Target, the protein RibT: MLIQYKKDFEKTTMGLLSYLPDFKNLDNLKDEMRLNQAKNDFQLFLYRNDESNIIGVIGTQNDDHFIVIRYLSLAPGYRDEEHERKILSDLKDNYPNKKITALPEFTYLLKLDKNND

Starting design, an 82-residue minibinder: RKRVFRLLKELDKDPSNLPKKLVPIVLALGKVKYDPKISEKEFNRIADEMIVQVKKIMKNHPKNPILVFELVNLVDLIQYYQ

Predicted starting complex, target first:
């Protein structure tokens, strides 16, 4: 289940983002958190499992007709196609009138949904 | 349609700040794919042309592995739309 980022989740979110290579650098991570709090087209979602634990984060950029997946990070032990498909399905439910695309690094996520077109 | 090729040319000239430059390219590609005035056949011709240009950029920057990696993934995205 995707929930929208709130400042209350900041520490957990930074921990999940730090699994991504670019965000192992603390200055890059702080810049990303600042961007996601500014009024812009960036959105940050947290993925909560059936036990209500936050185990993932997905960053998006909104366009009039598209949602661009900028990154996805899952906690260790949750990095499988089942969780990735669930996150993609939930993202589509949040944006039923937009097409989902992704930065090239995350194109593999689009392939998990054979009916993405 | 010319927008995507202009953006690729700009990337070839200056591949710095790669994520910022890739978002407009991905958006321009999506706009061509889902343009109702562009047939599937015409899209595939444009996509093939894009792949040629992307591979040319990879050859122009052989010692930039981050760029080459992202461009391999961009080819994969283009082919996903075909």

The site on RibT combined a patch of strands, including Phe66, Val68 and Thr101, with a loop carrying Leu103, Pro104 and Glu105 and a helical stretch bearing Thr107, Leu110 and Lys111. The binder's second helix lay across the strands and the loop, while its fourth helix reached from that loop to the helical stretch. All structures and binding outcomes here came from computation, not from measurement.

## Candidate 1: F69Y

The F69Y variant's predicted affinity for RibT was about the same as the starting design's. Neither phenylalanine nor tyrosine made a lasting target contact from this spot on the binder's fourth helix, so the added hydroxyl presumably had little to act on. The starting design remained the running best.

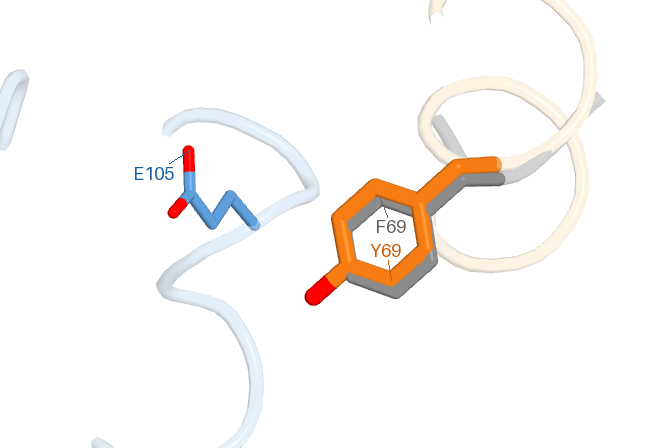
The F69Y swap, with the old side chain in gray, the new one in orange and the target's Glu105 in blue. Each close-up shows one of several predicted models, with close polar atoms joined by dashes; a bond that most other predictions lack is treated as absent in the text.

## Candidate 2: L74I

Variant L74I was predicted to lower affinity and was set aside. On the fourth helix, both leucine and isoleucine rested against the target's Pro104, but the binder's nearby Asp76 lost its salt bridge to RibT's Lys111. Isoleucine branches closer to the backbone than leucine does, which may have changed how the helix sat.

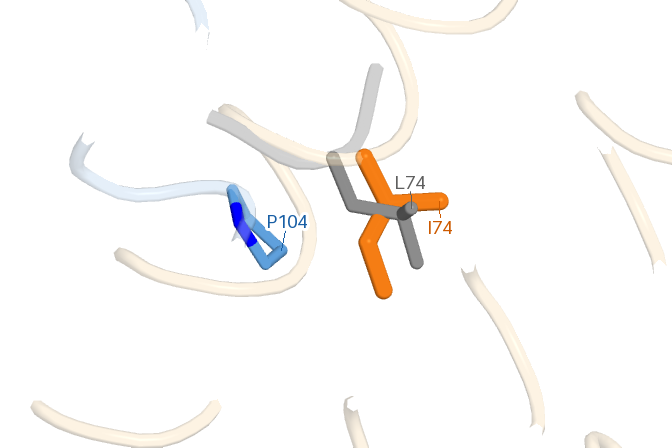
The L74I swap beside the target's Pro104.

## Candidate 3: G30M

G30M was expected to make a far better binder than the running best. Gly30, on the binder's second helix, had only grazed the target's Phe66, whereas methionine lay against both Phe66 and Thr101. The binder's Val23 also gained contact with RibT's Gln61, and its Val26 with RibT's Leu103, although its Lys31 slipped off Phe66.

Glycine has no side chain and tends to destabilize helices. Methionine probably helped on both fronts, supporting the helix while filling a gap beside an aromatic ring with a flexible, nonpolar chain. The swap was carried forward.

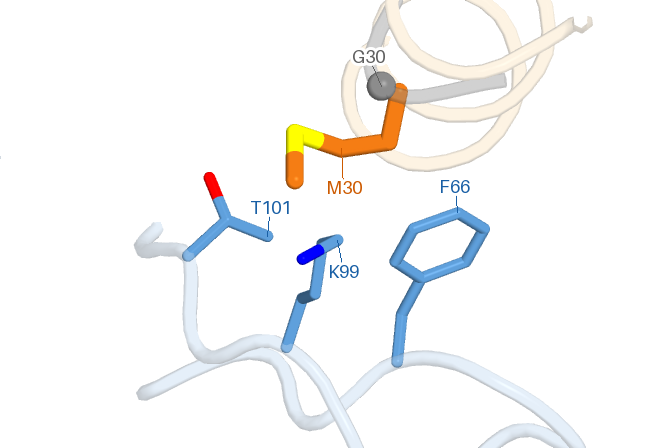
The G30M swap with the target's Phe66, Lys99 and Thr101.

## Candidate 4: Y34M+E70D+N73I

In the Y34M+E70D+N73I variant, the modelled interaction was greatly weakened. Beforehand, the binder's Tyr34, on the second helix, had leaned on the target's Phe66 and Lys99. On the fourth helix, Glu70 had sat near RibT's similarly charged Glu105, and Asn73 had touched RibT's Pro104 and Glu105.

The variant could not be placed reliably on the target, so there were no new contacts to interpret and no single swap could be blamed. None was kept.

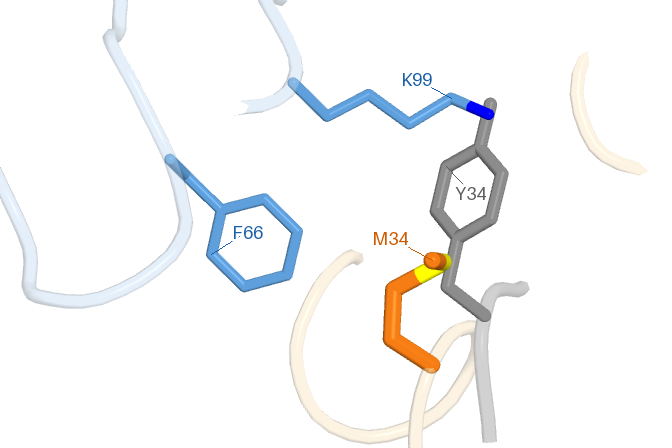
The Y34M swap with the target's Phe66 and Lys99.

## Candidate 5: E70R+N73G+Y80R

With E70R+N73G+Y80R, the complex was predicted to be more loosely bound, and the running best stood. All three swaps lay on the binder's fourth helix. Arg70 replaced a like-charge pairing with salt bridges to the target's Asp22 and Glu105, but Gly73 scarcely reached the target's Pro104. Arg80 kept tyrosine's hydrogen bond to the backbone of RibT's Leu110 while giving up contact with Lys111 and Lys114.

Among other shifts, the binder's Leu74 came away from Pro104. Lost packing may have outweighed the new charge pairs, though the three effects could not be separated.

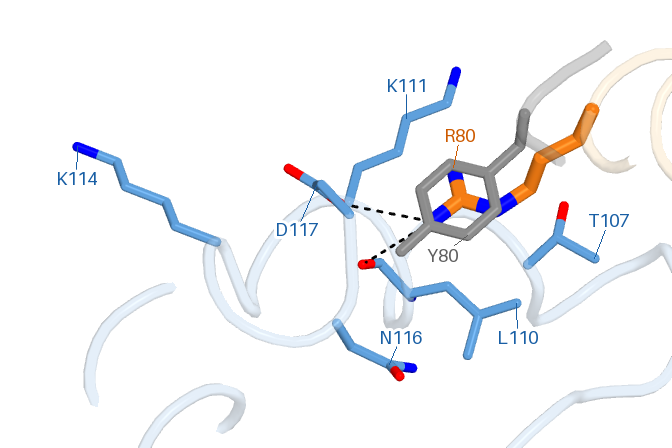
The Y80R swap with target residues including Leu110, Lys111 and Lys114.

## Candidate 6: E70Q

The E70Q variant's computed affinity roughly matched that of the running best, and the swap was not adopted. Glutamine removed the binder's negative charge beside the target's Glu105 and formed a hydrogen bond to it. That looked like better chemistry, but water can screen surface charges and compete for hydrogen bonds, so perhaps neither interaction counted for much.

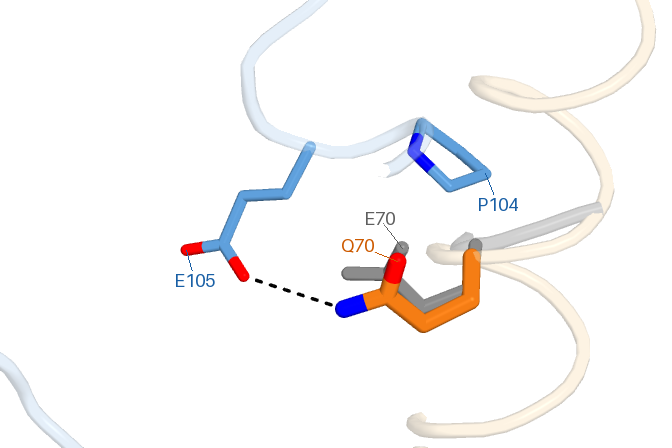
The E70Q swap with the target's Pro104 and Glu105.

## Candidate 7: P19R+K20E+I66R

Variant P19R+K20E+I66R was predicted to enhance affinity. On the binder's second helix, Pro19 had only brushed the target's Asp22 and Leu103. Arg19 formed a salt bridge with the first and settled against the second, despite approaching RibT's positively charged Arg70. Next door, the binder's Glu20 lightly touched the target's Leu35, where lysine had made no regular contact.

On the fourth helix, replacing the unengaged Ile66 with arginine added another salt bridge to Asp22. The binder's Tyr80 also gained a backbone hydrogen bond to RibT's Lys114. Pairing positive charges with Asp22 was a plausible source of the gain, but no swap was tested alone. All three joined G30M in the running best.

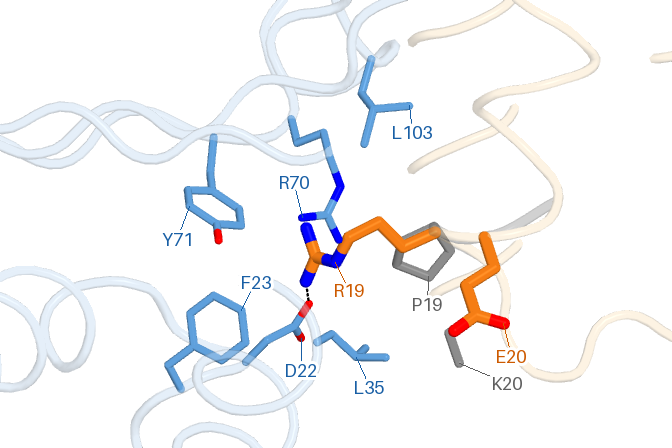
The P19R and K20E swaps with target residues including Asp22, Leu35, Arg70 and Leu103.

## Candidate 8: K31H+N73T+L74I

K31H+N73T+L74I was expected to make a far poorer binder than the running best and was dropped. On the binder's second helix, His31 hydrogen-bonded to the target's Asp63 and pressed against Phe66, both of which lysine had only skimmed. On the fourth, Thr73 and Ile74 still met RibT's Pro104, but position 73 no longer reached Glu105. The binder's Tyr80 also lost its bond to the target's Lys114.

L74I had already been unfavorable alone, and a neighboring side chain that also branched near the backbone may have compounded the problem.

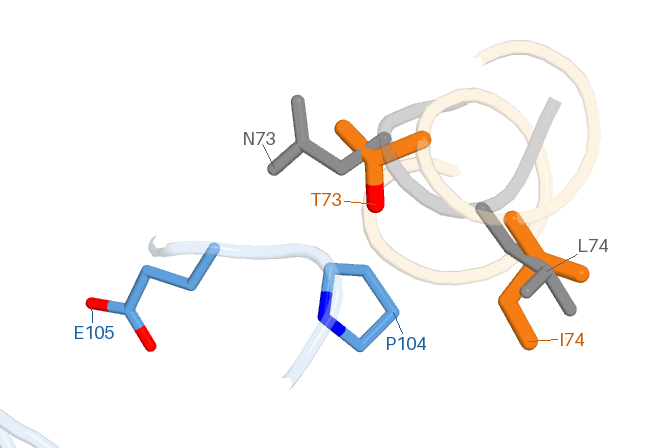
The N73T and L74I swaps with the target's Pro104 and Glu105.

## Candidate 9: N73V

In the N73V variant, the predicted interaction was sharply weakened, so the binder kept Asn73. Valine held on to the target's Pro104 but not Glu105. Farther along the helix, the binder's Tyr80 lost its hydrogen bonds to RibT's Leu110 and Lys114, and a new salt bridge from binder Lys31 to target Asp63 evidently did not compensate.

This candidate isolated position 73. Valine is close to asparagine in size, but it is nonpolar and branched at its first side-chain carbon, a combination that seemed ill suited to this loop.

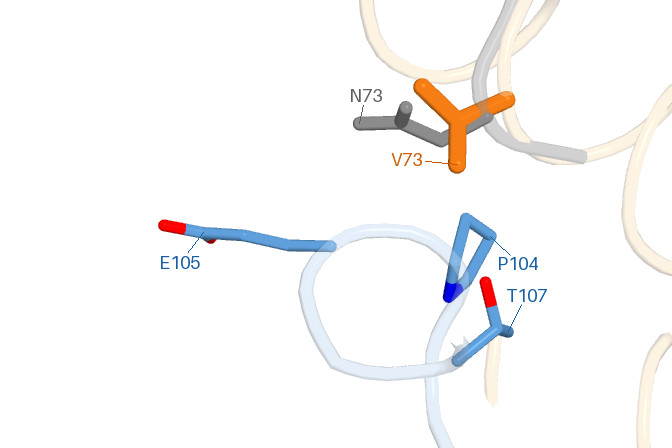
The N73V swap with the target's Pro104, Glu105 and Thr107.

## Candidate 10: M30R

With M30R, the modelled complex was much more loosely bound, and methionine stayed. Arginine still touched the target's Phe66 and Thr101 and also reached Lys99, but the binder's Tyr34 lost its hold on both Phe66 and Lys99.

The longer, charged side chain may have crowded out the tyrosine while bringing a positive charge close to a lysine. Gains elsewhere, including a salt bridge from binder Arg66 to target Glu105, did not rescue the variant.

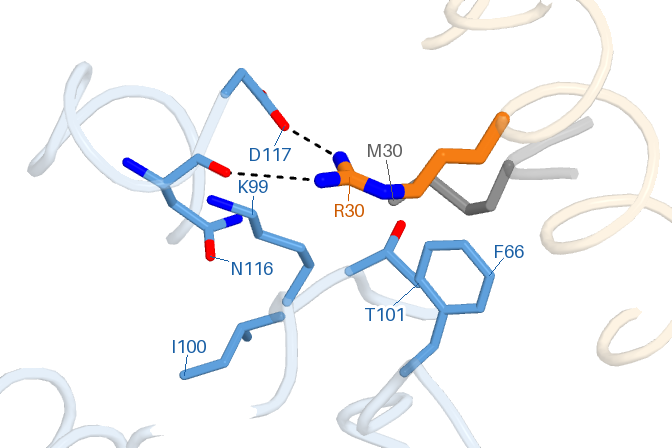
The M30R swap with target residues including Phe66, Lys99 and Thr101.

## Candidate 11: V26L+L77Y+Y81N

The V26L+L77Y+Y81N variant's predicted affinity was far below that of the running best, and the swaps were discarded. On the binder's second helix, Leu26 met the target's Leu103 and Pro104 but lacked valine's contact with Thr101. On the fourth, Tyr77 kept leucine's contact with RibT's Thr107, added Pro104 and Leu110, and hydrogen-bonded to Thr101. The binder's shorter Asn81 lost the bond that Tyr81 had made to that threonine.

Binder Met30 also came off Thr101, and binder Val23 off Leu103. The bulkier residues may have disturbed an existing fit, though losing Tyr81 could have mattered as much.

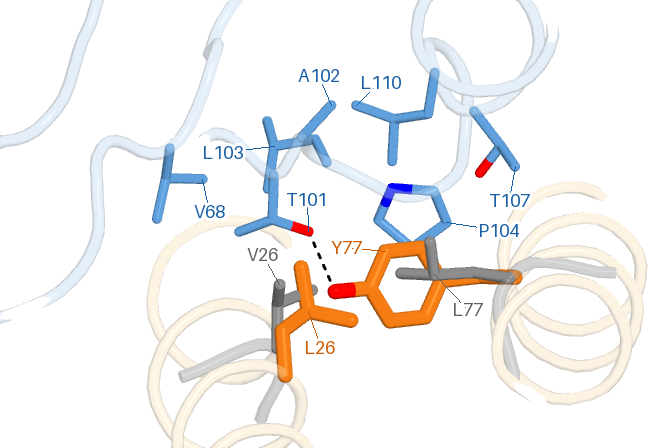
The L77Y and V26L swaps with target residues including Thr101, Leu103, Pro104 and Thr107.

## Candidate 12: K2P

Variant K2P was computed to raise affinity and became the running best. Position 2 lay in a loop at the start of the binder, where neither lysine nor proline engaged RibT consistently. Elsewhere, binder Leu27 lost contact with target Asp63, and binder Tyr80 with target Lys114.

These contacts did not explain the gain. Proline restricts backbone motion, so an effect on the binder's own structure was one possibility.

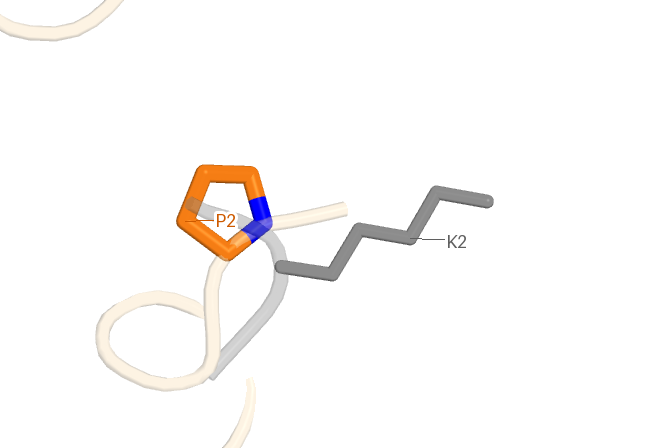
The K2P swap, with no target residue near enough to be drawn.

## Candidate 13: Y80F

Y80F was expected to bind on par with the running best and was not retained. Without the hydroxyl, this fourth-helix residue lost its hydrogen bond to the backbone of the target's Leu110. Its ring still lay against Leu110 and Lys111 and now reached Lys114, suggesting that the bond was dispensable while the aromatic packing remained.

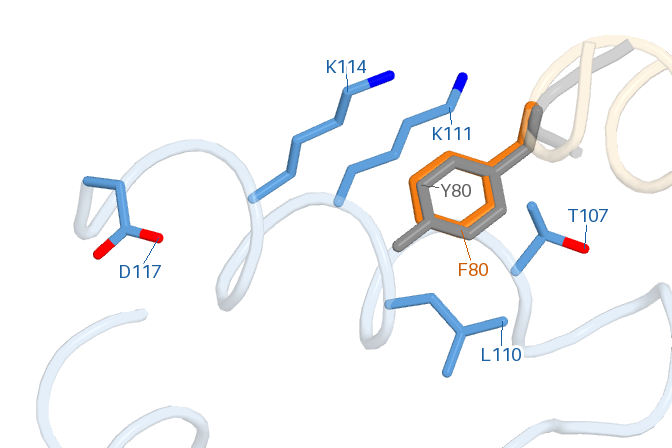
The Y80F swap with target residues including Leu110, Lys111 and Lys114.

## Candidate 14: N73V

In the N73V variant of the running best, which now carried Pro2, the computed interaction was greatly weakened. Valine again kept the target's Pro104 and lost Glu105. This time the binder's Val26 also lifted away from RibT's Leu103 and Pro104.

The knock-on changes differed from those in candidate 9 while the local loss recurred, which pointed to the fit of position 73 itself. Asparagine was kept.

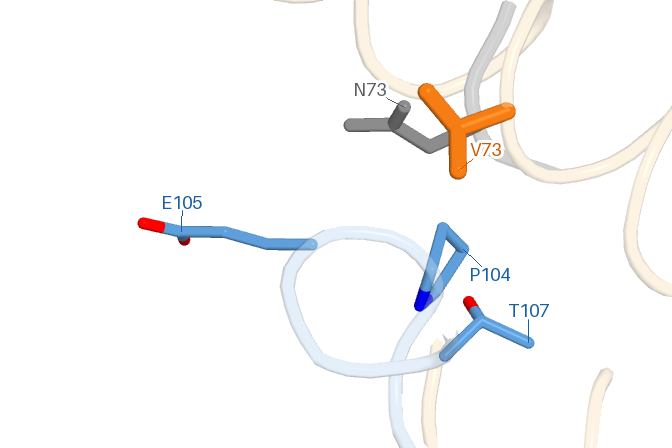
The N73V swap beside the target's Pro104, Glu105 and Thr107.

## Candidate 15: L77R

With L77R, the complex was predicted to be about as tightly bound as before, leaving the running best unchanged. Leucine on the binder's fourth helix had simply rested on the target's Thr107. Arginine hydrogen-bonded to RibT's Thr101 and Thr107 and to the backbone of Ala102 and Leu103, and it also touched Leu110.

However, the binder's Tyr80 lost both its bond and its packing with Leu110. That loss, along with the cost of stripping water from a charged group, may have cancelled the gains.

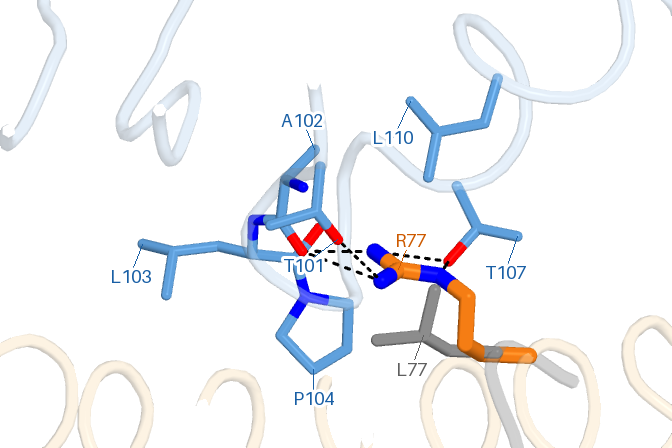
The L77R swap with target residues including Thr101, Ala102, Leu103 and Thr107.

## Candidate 16: E70Y

The E70Y variant's modelled affinity was essentially that of the running best, so the swap was left out. The binder's Glu70 had hydrogen-bonded to the backbone of the target's Glu105 while sitting near its negative charge. Tyrosine removed the repulsion and bonded to RibT's Asp22 and Glu105. As with glutamine, a more attractive polar arrangement here seemed to make little difference.

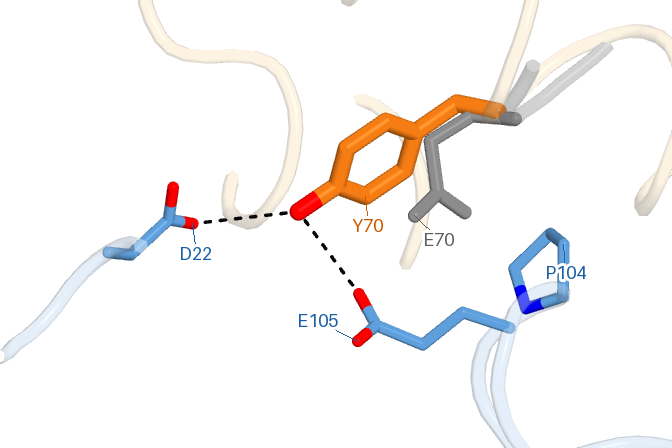
The E70Y swap with the target's Asp22, Pro104 and Glu105.

## The overall best

The best design carried K2P+P19R+K20E+G30M+I66R. It was predicted to bind far better than the starting design, and its interface was modelled with confidence.

Final sequence: RPRVFRLLKELDKDPSNLREKLVPIVLALMKVKYDPKISEKEFNRIADEMIVQVKKIMKNHPKNPRLVFELVNLVDLIQYYQ

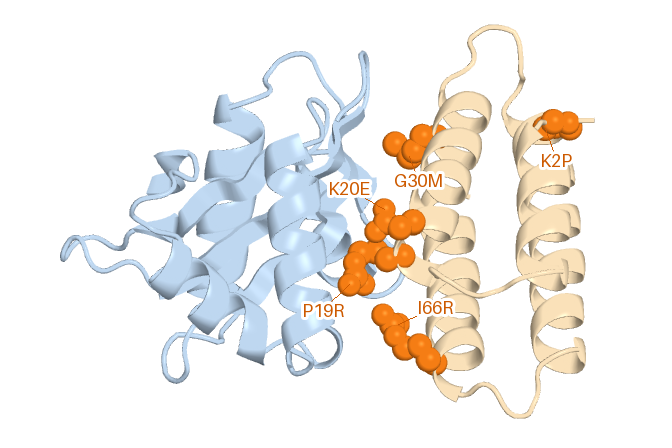
The whole final complex, with RibT in pale blue, the binder in pale orange and the side chains that differ from the start as orange spheres.

## What RibT wanted from a binder

Along the binder's second helix, the predictions favored a largely nonpolar face, with Leu22, Val23, Val26, Leu27, Met30 and Tyr34 covering the target from Phe66 across to Pro104. Position 30 gave the clearest lesson, as methionine did far better than either glycine or arginine. Beside this face, binder Arg19 and Arg66 paired with target Asp22, and binder Glu20 ended up paired with target Arg70, although these three were supported only as a group. The binder's Pro2 was also favored, without a steady contact of its own.

On the fourth helix, the predictions favored keeping Asn73 against RibT's Pro104 and Glu105, with Leu74 beside it on Pro104. The binder's Asp76, Leu77, Tyr80 and Tyr81 completed the interface by meeting the target's Lys111, Thr107, Leu110 and Thr101, respectively. There was room for glutamine or tyrosine at binder position 70, arginine at 77 and phenylalanine at 80, but none improved predicted binding.

The swaps to avoid were arginine at 30, valine at 73 and isoleucine at 74. Every other replacement of Asn73 also fared poorly, though always in company. Overall, the predictions favored filling open space while preserving the existing fit, and extra hydrogen bonds or salt bridges did not pay when nearby packing was lost.